Side-chain changes in a nanobody against a bacterial helix-turn-helix protein

A phenylalanine on one of the target's helices meets the starting nanobody in two ways: it rests against a CDR3 leucine, and its backbone hydrogen-bonds to a framework tryptophan. The target is a bacterial DNA-binding protein with a helix-turn-helix (HTH) domain. All structures and binding effects here are computed, not measured.

Target sequence: MDDNNKTKAELVKELEKLRSLVSDMESKRHLTGKLEKGSSLQDIFGKFPTLKEVDDYMIADAMERSNGNQGAAAALLGITRQALNQRLKKRKA

Starting nanobody: EVQLVESGGGLVQAGGSLRLSCAASGFTSWVIAMTWYRQAPGKEREWVAAIYSDGNTRYADSVKGRFTISRDNSKNTVYLQMNSLKPEDTAVYYCNVLLLTDGYKLEKYWGQGTQVTVSS

Numbering runs sequentially along each chain and follows no antibody scheme. The phenylalanine is target F45. Each design is built from and compared with the parent sequence, meaning the best one so far.

The first design makes N56H in CDR2 and L106Y in CDR3, and the modelled interaction gets weaker. Binder N56 has no lasting contact, but L106 lies among target L35, Y57, D61 and E64, where tyrosine may be too bulky. The variant cannot be placed reliably, so its contacts are unknown.

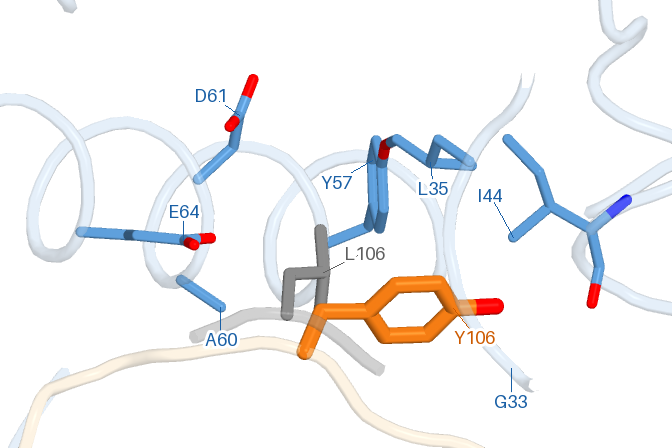
L106Y near target L35, Y57, D61 and E64, with the old side chain gray, the new one orange and target residues blue. In every panel, a dashed line is a polar contact in that particular model; a bond that most other predictions lack is treated as absent in the text.

Pairing L100Y with K108I in CDR3 weakens the modelled interaction. Binder L100 touches target A60, M63 and E64, while K108 hydrogen-bonds to the backbone of target I44. An isoleucine side chain cannot make that bond, though without a dependable pose either change could be responsible.

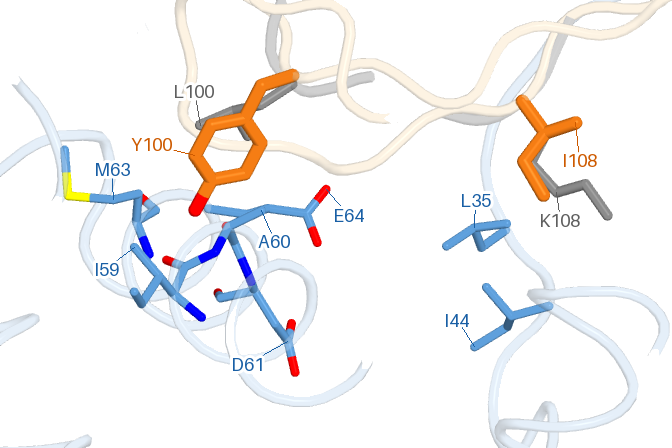
K108I and L100Y overlaid on the parent's pose, near target L35, I44, M63 and E64.

With L100F and Y104D, the modelled interaction is weaker. In CDR3, Y104 lies against target M63, N67 and G68. The new arrangement is uncertain, but a small, charged aspartate would probably cover that surface poorly.

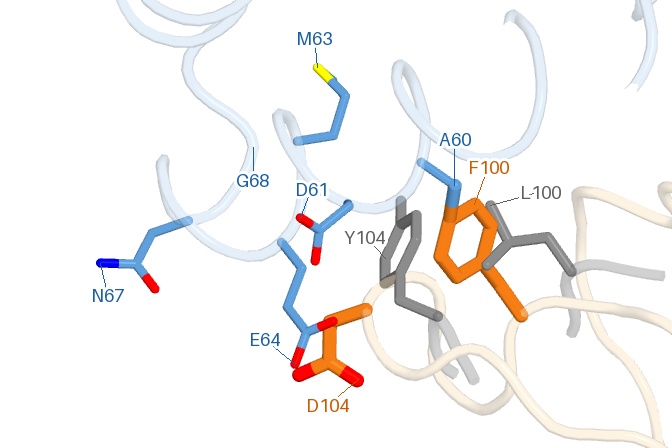
L100F and Y104D beside target A60, M63, E64, N67 and G68.

Y59W, Y104W and L106F together give a weaker modelled interaction. In CDR2, Y59 only grazes target K47, whereas the two CDR3 residues already sit against the target. Enlarging them may crowd the fit, although no trustworthy pose confirms this.

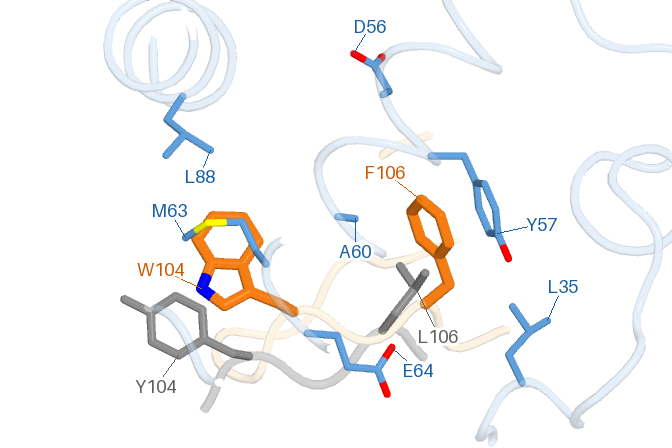
L106F and Y104W with target Y57, A60, M63 and E64.

The modelled interaction weakens under W30F, R58M and Y109F. In CDR1, W30 covers target D56, I59, A60 and R91; in CDR2, R58 forms a salt bridge with target E53; in CDR3, Y109 touches target T32. A smaller ring and a lost charge are plausible costs, but the variant's placement is unresolved.

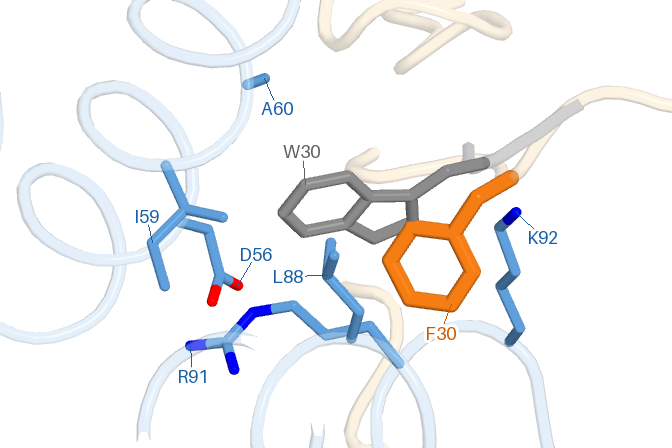
W30F superimposed on the parent's pose, among target D56, I59, A60 and R91.

S29F, L98F and K108T make the modelled interaction much stronger. In CDR1, S29 has no stable partner, while F29 reaches target M63 and K92. In CDR3, F98 keeps the leucine's contacts with target L35, I44 and F45 and adds Y57. Binder T108 retains the backbone hydrogen bond to target G33 but gives up the bond to I44.

Elsewhere, binder L106 shifts from target L35 to A60, binder L100 leaves A60, and framework W110 loses its backbone bond to target L31. Extra nonpolar burial by the new rings probably outweighs these losses, though no change is tested alone. All three enter the parent sequence.

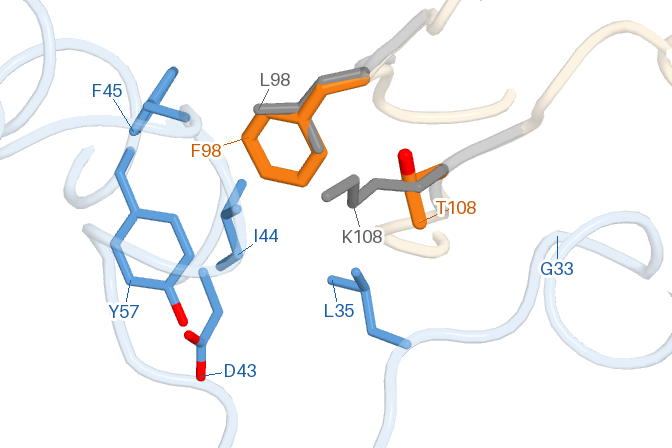
L98F and K108T with target G33, L35, I44, F45 and Y57.

On this parent, V31M, I32V and L106G leave the modelled interaction much weaker. In CDR1, V31 has no regular contact and I32 touches target F45. Glycine at 106 removes a side chain lying against target Y57, A60, D61 and E64 and may loosen the loop; no reliable pose emerges.

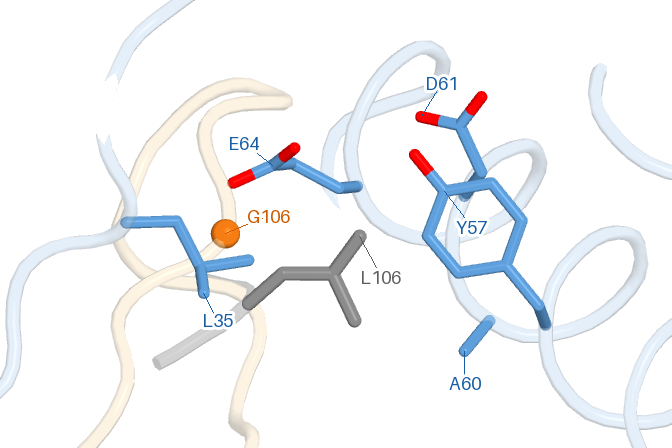
L106G laid over the parent's pose, beside target Y57, A60, D61 and E64.

Combining F29S with Y52D greatly weakens the modelled interaction. Serine removes the ring that meets target M63 and K92. In CDR2, Y52 hydrogen-bonds to target E53, which an aspartate could repel. Both explanations are tentative because the variant's position is uncertain.

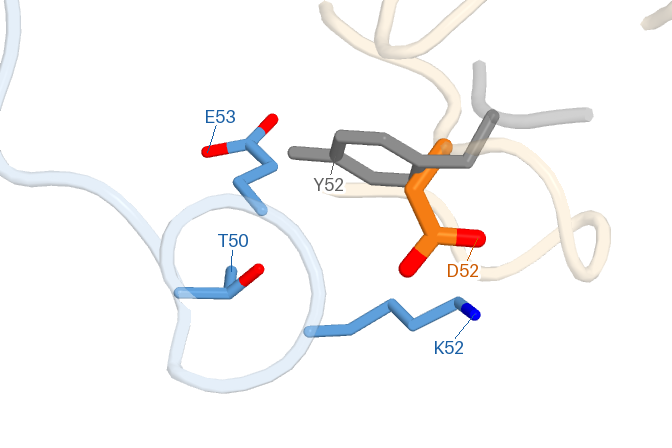
Y52D near target T50, K52 and E53.

T28F, D54Y and G103L produce a much weaker modelled interaction. Binder position 28 still makes no steady contact, and 103 still only brushes target N67. In CDR2, Y54 trades the aspartate's salt bridge with target K52 for packing against K52 and R91 and a hydrogen bond to R91. Binder I32 gains contact with target A60, and binder S53 bonds to target D56. The lost charge pair may matter, but the contacts do not readily explain so large a drop.

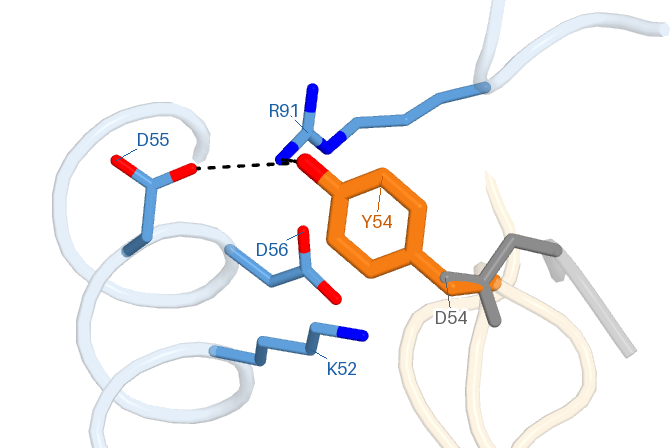
D54Y with target K52, D56 and R91.

With D54W and F98M, the modelled interaction becomes far weaker. Tryptophan cannot form the salt bridge to target K52, and methionine lacks the flat ring that meets target F45 and Y57. Either could be costly, and the new contacts cannot be assigned.

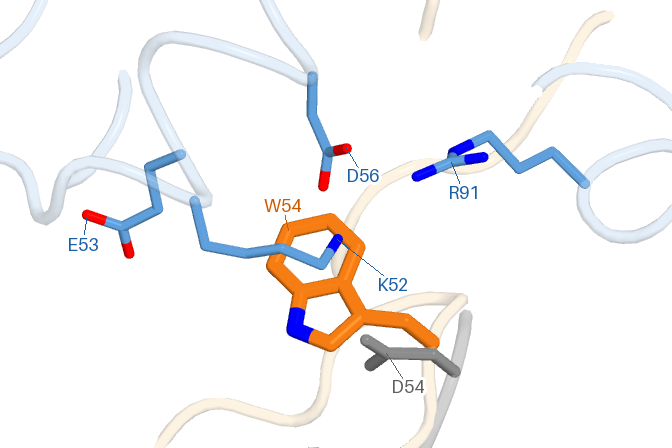
D54W placed on the parent's pose, near target K52, E53, D56 and R91.

A design carrying T28S, R58L and G103S has a much weaker modelled interaction and no settled pose. Binder T28 and G103 hardly engage the target, while R58 touches target K47 and T50 and pairs with E53. Losing that salt bridge is the likeliest cause.

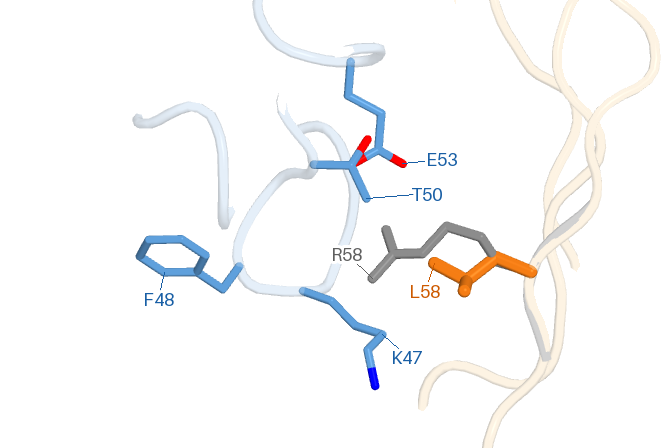
R58L overlaid on the parent's pose, with target K47, F48, T50 and E53.

The consecutive CDR2 changes Y52L, S53Y and D54P sharply weaken the modelled interaction. They remove the groups that bond to target E53 and K52 and put a large ring where serine skims target R91. Proline may also distort the loop, though the resulting geometry is unclear.

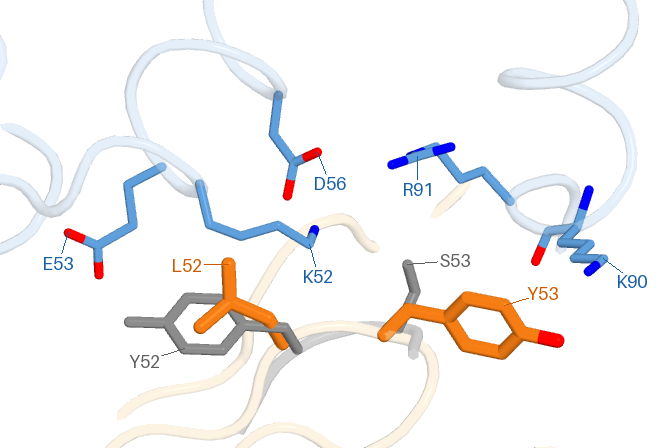
Y52L and S53Y on the parent's pose, near target K52, E53, D56 and R91.

After T28L, F29M and R58N, the modelled interaction is much weaker. Asparagine is too short and lacks the charge to copy arginine's pairing with target E53, and methionine may cover target M63 and K92 less well than a ring. No dependable structure separates these possibilities.

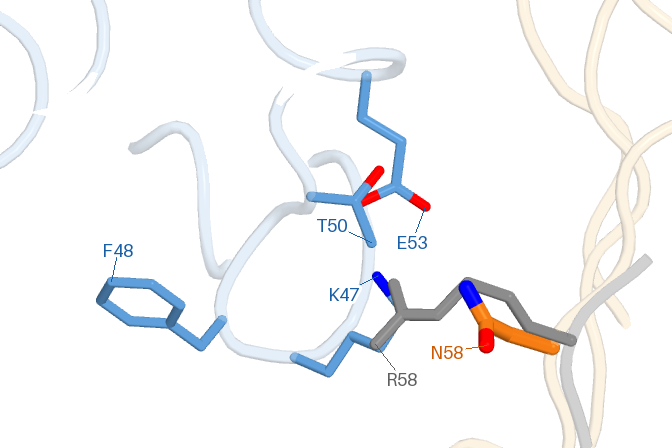
R58N beside target K47, F48, T50 and E53.

F98L, L100F and Y104G weaken the modelled interaction by a wide margin. The parent's rings against target Y57 and against N67 and G68 disappear, while the side chain at 100, beside target M63, grows. Lost packing is a reasonable guess, as the pose is undetermined.

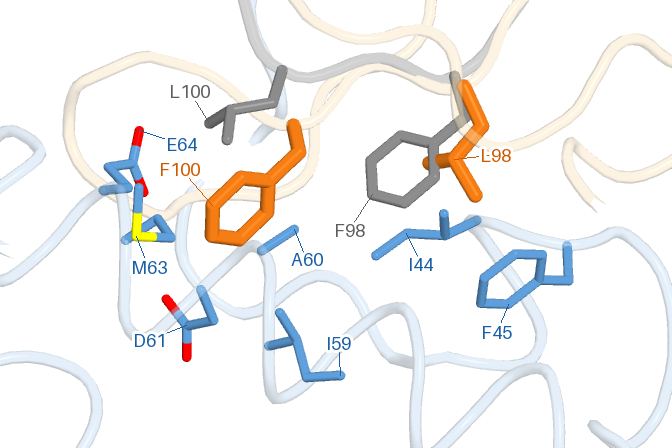
F98L and L100F superimposed on the parent's pose, with target I44, F45, A60 and M63.

The modelled interaction gets much weaker with V31T, N56R and G103V. The original residues make little or no contact, and the variant has no clear placement, so contacts do not explain the result. Arginine might be repelled by nearby target K52.

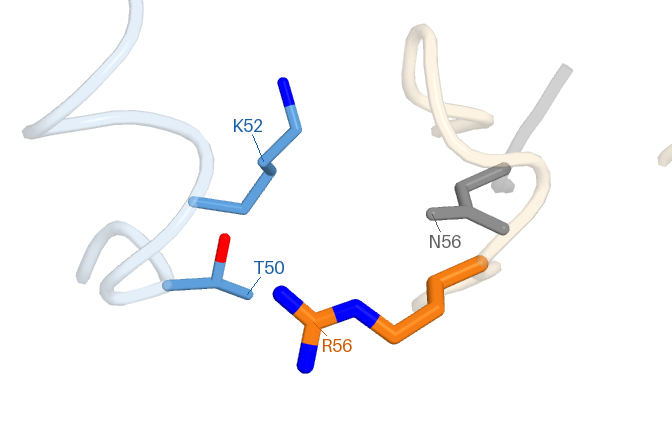
N56R near target T50 and K52.

In CDR3, L100K, E107D and Y109F yield a far weaker modelled interaction. Binder E107 and Y109 both touch target G33, and L100 touches target M63. A charged lysine may suit that methionine poorly, but the new contacts are too uncertain to read.

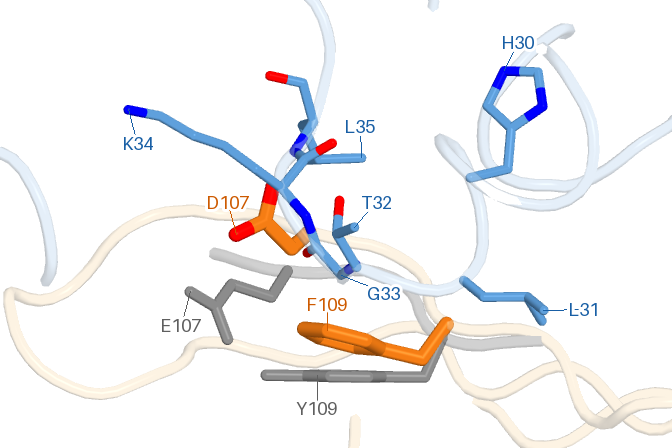
Y109F and E107D laid over the parent's pose, beside target T32, G33 and K34.

When F29I, R58G and Y104E are combined, the modelled interaction weakens greatly. The rings flanking target M63 are gone, as is the charge that pairs with target E53. These losses may add up, and no convincing pose is found.

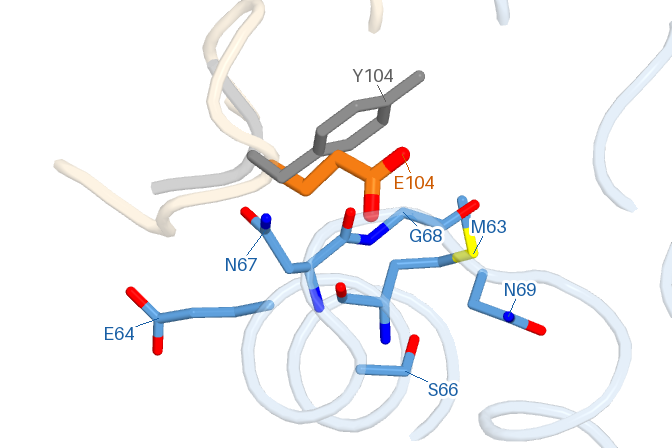
Y104E on the parent's pose, near target M63, E64, N67 and G68.

Y52G with T101S makes the modelled interaction stronger, and both changes are kept. Glycine gives up the tyrosine's packing and hydrogen bond with target E53, and CDR3 position 101 has no steady contact before or after. The gains appear in CDR1, where W30 reaches target K92, I32 meets A60 and A33 meets F45. Binder R58 also no longer sits close to the like charge of target K47. Removing the ring may let the nanobody settle differently, although neither change is isolated. The result suggests that the designs containing Y52D and Y52L suffer from something besides the missing hydrogen bond.

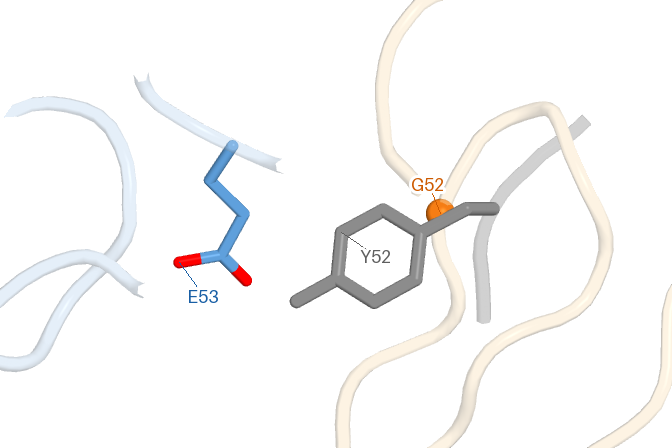
Y52G beside target E53.

The best design overall carries S29F, Y52G, L98F, T101S and K108T. Its modelled interaction is much stronger than the starting nanobody's, and its interface is predicted with moderate confidence.

Final sequence: EVQLVESGGGLVQAGGSLRLSCAASGFTFWVIAMTWYRQAPGKEREWVAAIGSDGNTRYADSVKGRFTISRDNSKNTVYLQMNSLKPEDTAVYYCNVFLLSDGYKLETYWGQGTQVTVSS

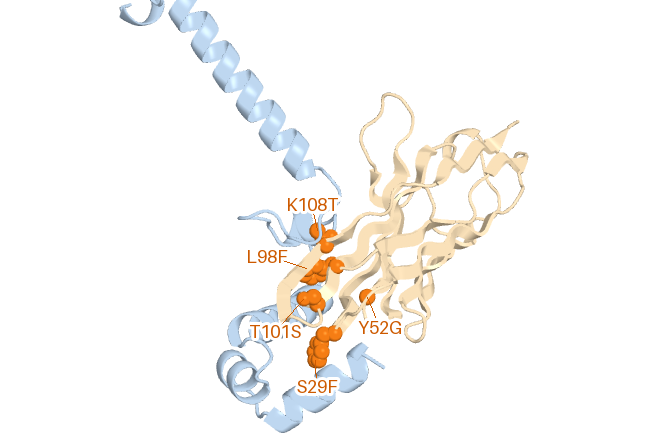
The final complex, with the target pale blue, the binder pale orange and side chains that differ from the start as orange spheres.

Against this target, the predictions favor a broad nonpolar interface with charge pairs alongside, though every preference is inferred from grouped changes. They favor phenylalanine at binder 98 against target I44, F45 and Y57, and aromatic rings at binder 29 and 30 over target I59, M63, L88 and K92. Binder L100, Y104 and L106 cover the target's stretch from Y57 to G68, while the backbone at binder 108 holds target G33.

In CDR2, the predictions favor an acid at 54 facing target K52, arginine at 58 facing target E53, and glycine at 52, where a hydrogen bond appears dispensable. They disfavor designs that remove those salt bridges, shrink the rings at 29, 30, 98 or 104, put charge beside target M63, or replace the leucines at 100 and 106 with aromatic side chains.